Scientist: The target is a BPSL0067 family protein from Azospirillum sp. Sh1, with this sequence: MYIASDPESYVKAGKAVGSGQCVALVQKATGAPPTSQWIKGPDVWGNATIPVGTAIATFINGKYPSMSSGNHAAIYMGQDKDGIHVIDQWLGHKPSKRTISIKSKSSNIVNHPENYSVVLSDKMHGPKK

The starting minibinder is: QALVARGISLRTVRRWARNLVRISPKPTPAVQADAREFLSYLSASQLREFIRVARKRGSRVFARIAEEVLAAQ

Colleague: The structures, and whether a mutation raises, lowers or preserves binding, are all computed rather than measured.

Scientist: The first step puts p.Leu3Phe, p.Asn19Gln and p.Ile23Tyr into the binder. Leu3 and Asn19 have no stable contacts, and Ile23 grazes target Ala48. What happens?

Colleague: Predicted binding is stronger, making this the running best. The pose shifts, Phe3 brushes target Met124, and Tyr23 has no steady partner. Gln19 hydrogen-bonds to the backbone of target Ile50 and Val52. Its longer reach may help, though no mutation is isolated.

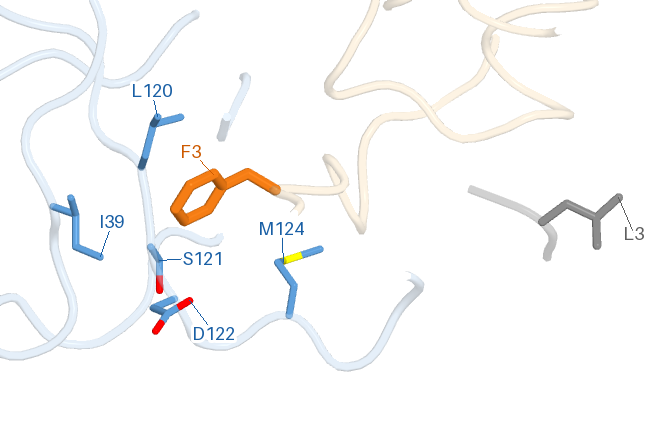
Here p.Leu3Phe is overlaid on the new pose near target Leu120 and Met124, with the old side chain gray, the new orange and target residues blue. Only one of the repeated predictions is pictured each time, with dashes for its possible hydrogen bonds; a bond that most other predictions lack is treated as absent in the text.

Scientist: Next are p.Arg6Phe, p.Leu20Phe and p.Tyr41Leu. Arg6 is free, Leu20 rests on target Thr49, and Tyr41 on target Met1 and Leu120.

Colleague: The variant is predicted to bind far worse and cannot be placed reliably. Reshaping two packing residues together may spoil the fit.

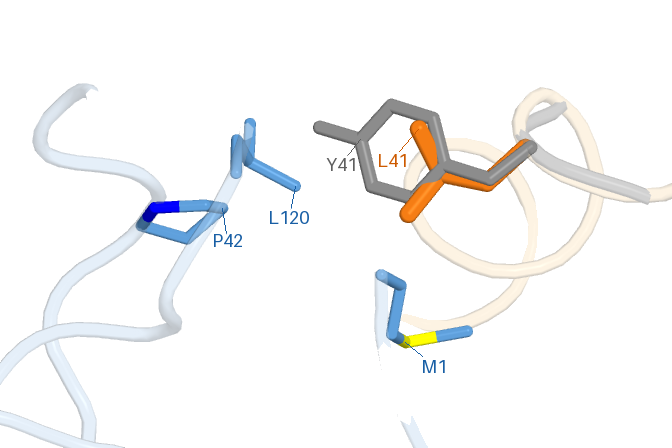
An overlay on the earlier pose shows p.Tyr41Leu near target Met1, Pro42 and Leu120.

Scientist: What about p.Trp16Ala, p.Asp34Glu and p.Phe38Asp? Trp16 hydrogen-bonds to target Thr49's backbone and lies against Pro51. Asp34 touches target Asn47 and Thr49, while Phe38 meets target Met1, Pro42, Thr49, Ile50 and Val118.

Colleague: These are expected to reduce affinity sharply, leaving the pose uncertain. Losing both aromatics and putting a charge into a largely hydrophobic patch is probably costly.

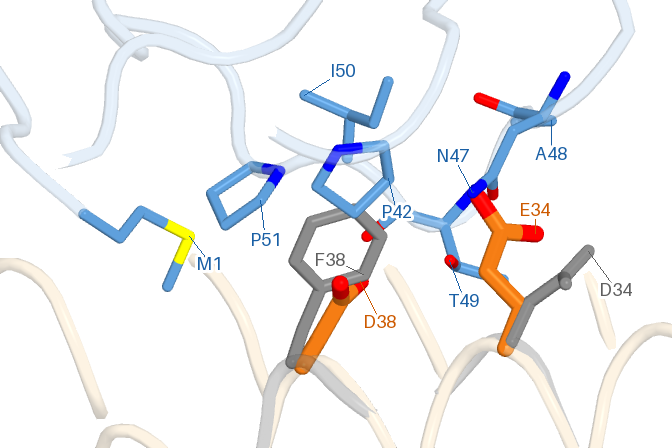
The earlier pose frames p.Phe38Asp and p.Asp34Glu near target Asn47, Thr49 and Ile50.

Scientist: And p.Val4Ile with p.Arg15Trp? Val4 has no regular partner, while Arg15, in the first helix, hydrogen-bonds to the backbone of target Ala4, Ser5 and Val52.

Colleague: Predicted binding is much weaker, with no dependable pose. Tryptophan probably cannot replace arginine's flexible spread of hydrogen-bond donors.

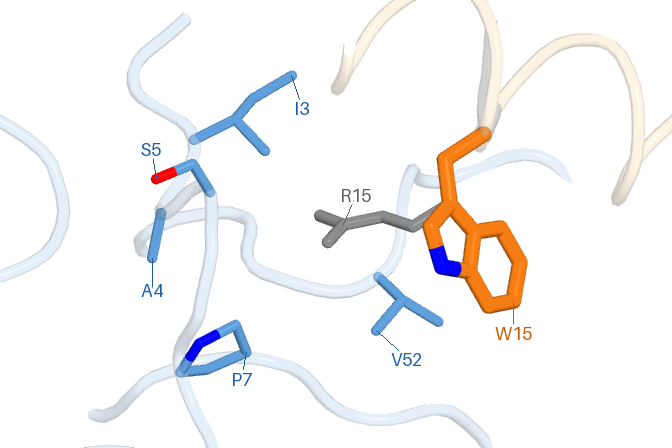
Overlaid on the earlier pose, p.Arg15Trp appears beside target Ala4, Ser5 and Val52.

Scientist: Then come p.Arg11Asn, p.Asp34His and p.Phe38Arg. Arg11 skims target Ser5, Asp34 sits against target Asn47 and Thr49, and Phe38 covers the hydrophobic patch.

Colleague: Together they are predicted to diminish binding greatly, and the placement is unreliable. A positive charge may suit that patch as poorly as a negative one.

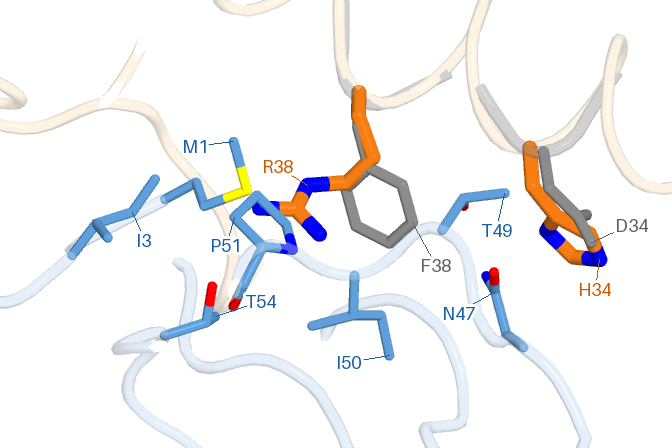
The mutations p.Phe38Arg and p.Asp34His are laid onto the earlier pose near target Asn47, Thr49 and Ile50.

Scientist: How about p.Phe38Met and p.Tyr41Val, in the second helix? Both original rings touch target Met1, with Phe38 also reaching Ile50 and its neighbors, and Tyr41 reaching Leu120.

Colleague: Predicted binding is about the same, so the running best stays. Met38 keeps the patch contacts except Thr49, Val41 retains both partners, and binder Ile8 gains target Met1. Hydrophobic packing here apparently needn't be aromatic.

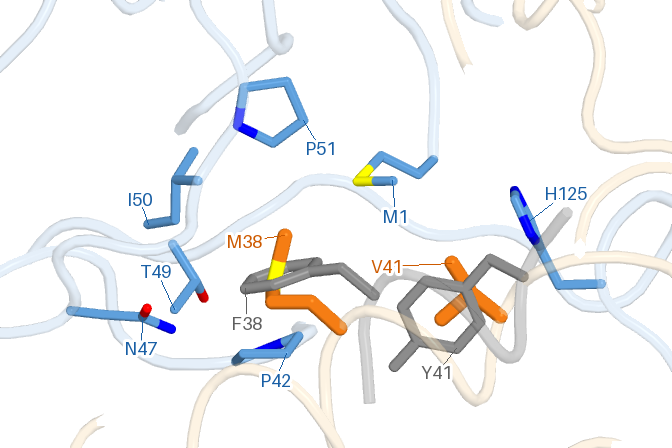
This view shows p.Phe38Met and p.Tyr41Val near target Met1, Pro42 and Ile50.

Scientist: What do p.Ala2Arg and p.Gln73Arg do? Neither terminal-region residue contacts the target consistently.

Colleague: They are expected to enhance affinity and join the running best. Neither arginine makes a lasting contact, so the interface doesn't explain the gain.

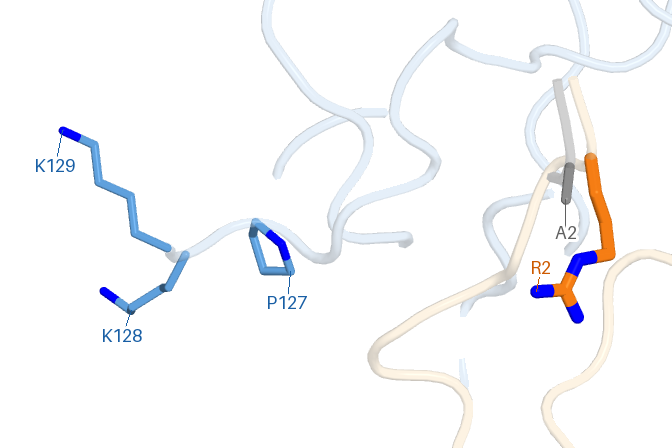
The mutation p.Ala2Arg is drawn with target Pro127, Lys128 and Lys129.

Scientist: Now take p.Arg6Gln and p.Asp34Glu. Arg6 lacks a steady contact, and Asp34 leans on target Asn47 and Thr49.

Colleague: This one is predicted to bind worse. Gln6 grazes target Met1, and Glu34 keeps the same partners. The longer acid may fit less comfortably, but the contacts show no clear cause.

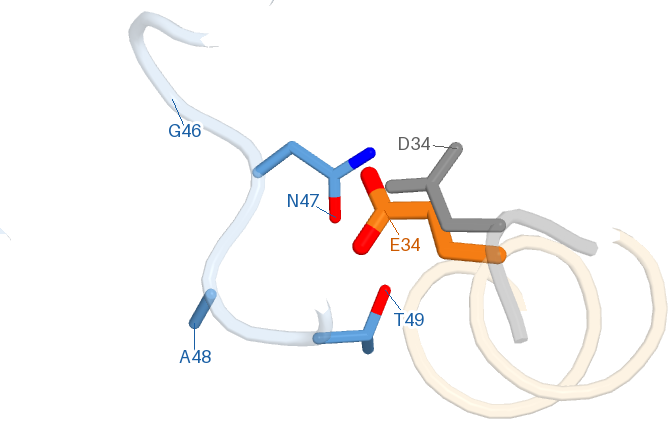
Target Asn47, Ala48 and Thr49 accompany p.Asp34Glu.

Scientist: And p.Leu20Ile with p.Ala35Leu? Leu20 presses against target Thr49, which Ala35 only brushes.

Colleague: Predicted binding is far weaker. Both new residues meet Thr49, and Asp34 gains a hydrogen bond to target Asn47. However, binder Thr12 loses target Ile3, and Arg15 loses its bonds to target Ala4 and Ser5. Crowding around Thr49 may pry the first helix away.

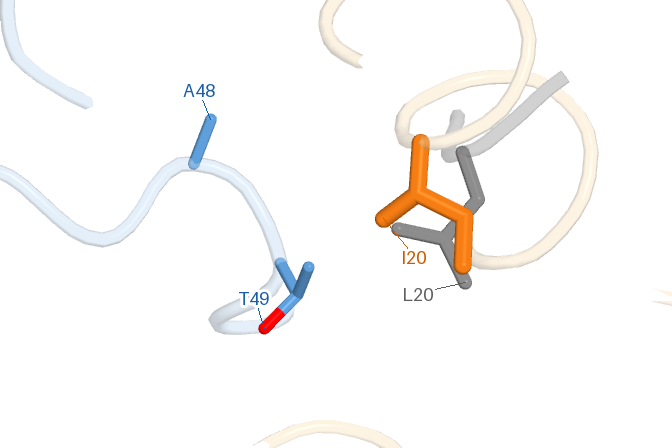
Here p.Leu20Ile is shown with target Ala48 and Thr49.

Scientist: The next step is p.Phe38Asp with p.Tyr41Asn. Phe38 occupies its patch, and Tyr41 touches target Met1, Leu120 and Met124.

Colleague: The pair is expected to reduce affinity severely, with no trustworthy pose. Unlike methionine and valine, these polar side chains would cover a greasy surface poorly.

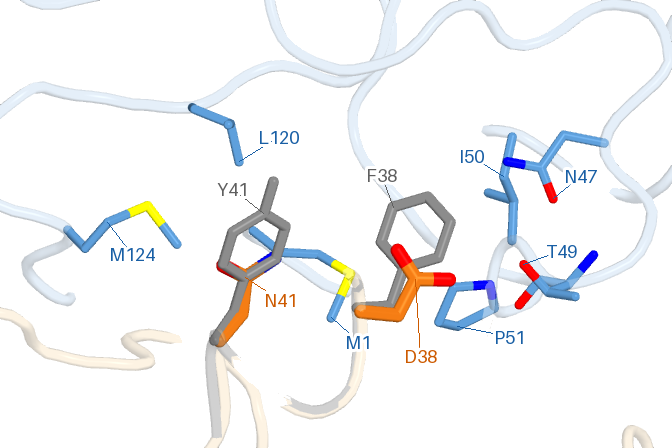
On the earlier pose, p.Phe38Asp and p.Tyr41Asn appear near target Met1, Ile50 and Leu120.

Scientist: What of p.Phe3Gln and p.Asp34Asn? Phe3 now lies against target Met124, and Asp34 against target Asn47 and Thr49.

Colleague: The design is predicted to bind much worse, and its position is uncertain. Losing the ring's contact with methionine, the acid's charge, or both could be responsible.

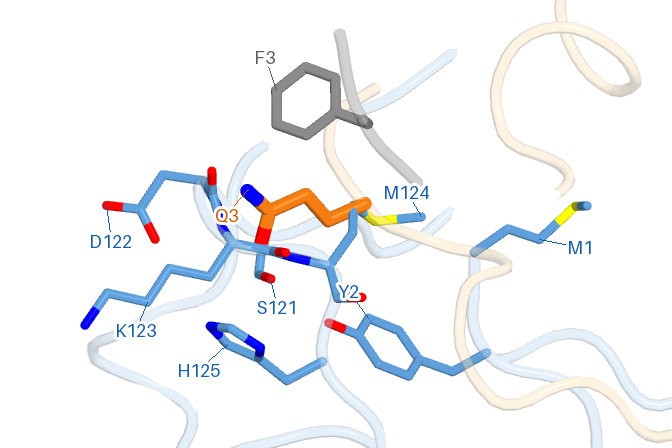
The earlier pose carries p.Phe3Gln near target Asp122, Met124 and His125.

Scientist: Then p.Ile8Val and p.Val13Ile? Ile8 touches target Ile3, while Val13 has no stable target contact.

Colleague: They are predicted to boost binding, and both enter the running best. Val8 still meets Ile3, and Ile13 gains no partner. The binder's own packing may improve, but the contacts leave the reason open.

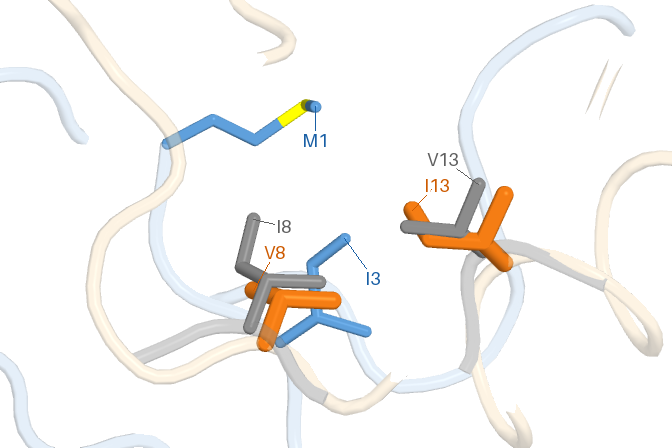
Target Met1 and Ile3 are drawn with p.Ile8Val and p.Val13Ile.

Scientist: What about p.Ser24Ala alone? That loop serine makes no steady target contact.

Colleague: Predicted binding is stronger, so the running best takes it. Ala24 also stays clear of the target, suggesting an indirect effect, perhaps on loop shape.

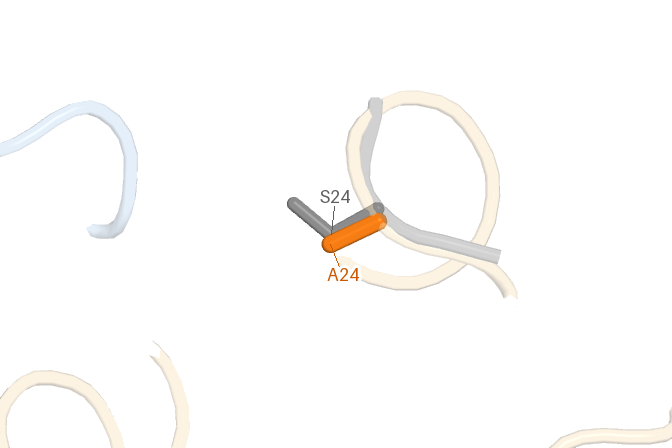
This close-up of p.Ser24Ala has no target residue near enough to draw.

Scientist: And p.Arg15Ile with p.Tyr41Ala? Arg15 bonds to the backbone of target Ala4, Ser5 and Val52, and Tyr41 covers target Met1 and Leu120.

Colleague: These are predicted to diminish binding drastically, and no reliable pose emerges. Isoleucine's side chain cannot donate hydrogen bonds, and alanine offers little packing surface, so either could contribute.

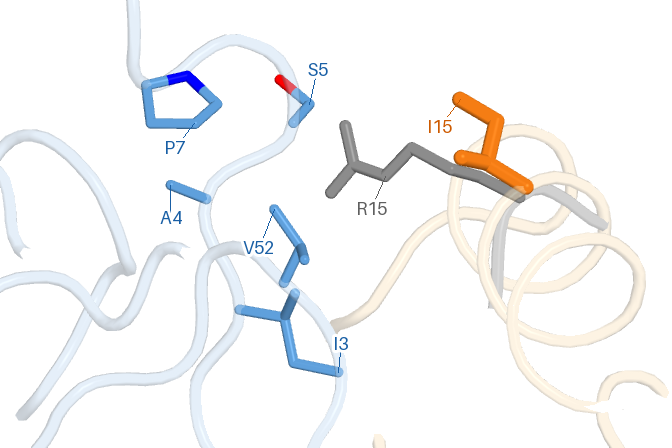
An overlay on the earlier pose places p.Arg15Ile beside target Ala4, Ser5 and Val52.

Scientist: Consider p.Phe3Tyr, p.Arg15Glu and p.Glu37Asn. Phe3 contacts target Met124, Arg15 holds those backbone bonds, and Glu37 rests on target Pro42.

Colleague: Predicted binding is far weaker, with a doubtful placement. Glutamate would face backbone carbonyls without donors to offer them, though the other mutations may matter too.

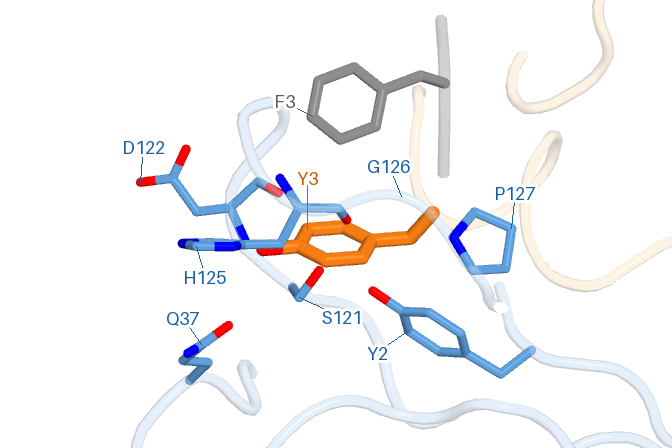
Laid onto the earlier pose, p.Phe3Tyr appears near target Asp122, His125 and Pro127.

Scientist: How do p.Phe3Leu, p.Arg6Trp and p.Glu37Asn fare? Phe3 meets target Met124, Arg6 now skims target Pro127, and Glu37 touches target Pro42.

Colleague: The variant is predicted to bind far worse. Leu3 loses its contact, Trp6 settles against target Met1, Ile3 and Pro51, and Asn37 moves to Pro127. In the shifted pose, Gln19 and Tyr41 find new partners, but binder Ala35, Phe38 and Tyr41 lose target Thr49, Val118 and Leu120, respectively. The new contacts apparently fail to repay the lost packing.

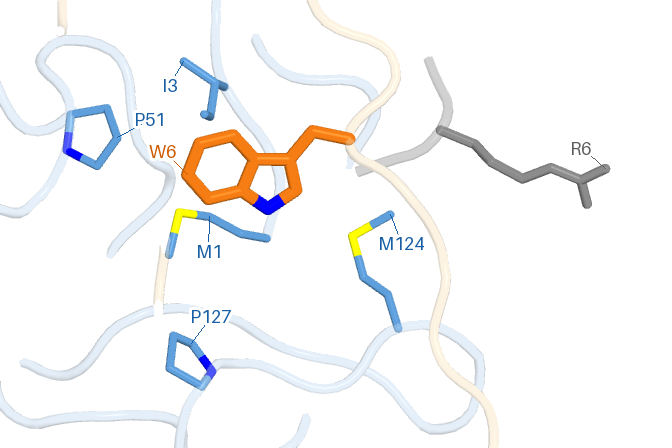
Here p.Arg6Trp is shown among target Met1, Ile3 and Pro51.

Scientist: Which design is best overall?

Colleague: The running best after p.Ser24Ala, which is predicted to bind far better than the start and has a confidently modelled interface: QRFVARGVSLRTIRRWARQLVRYAPKPTPAVQADAREFLSYLSASQLREFIRVARKRGSRVFARIAEEVLAAR

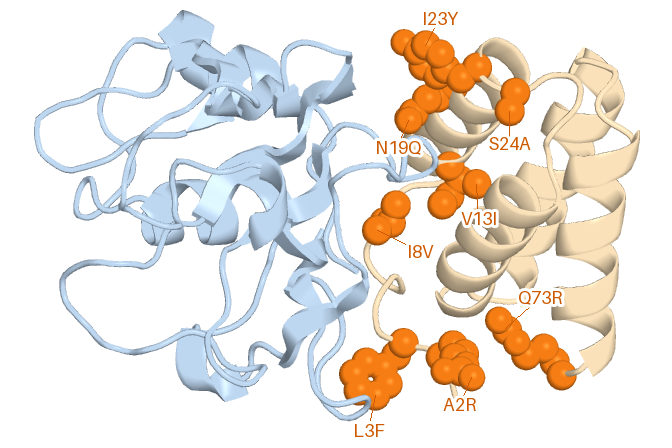
The whole final complex shows the target in pale blue, the binder in pale orange and side chains differing from the start as orange spheres.

Scientist: What does this target want from a binder?

Colleague: The predictions favor hydrogen-bond donors aimed at its loop backbone: binder Arg15 to target Ala4, Ser5 and Val52, Trp16 to Thr49, and Gln19 to Ile50 and Val52. They also favor hydrophobic side chains at binder positions 38 and 41, covering target Met1, Pro42, Ile50, Val118 and Leu120. Phenylalanine with tyrosine serves, as does methionine with valine.

Around the edges, they favor keeping binder Phe3 on target Met124, Val8 and Thr12 on Ile3, Glu37 on Pro42, and Leu20, Asp34 and a small Ala35 around Thr49. They argue against charge at position 38, replacing Arg15, and extra bulk near target Thr49, though each of those was changed only alongside other mutations.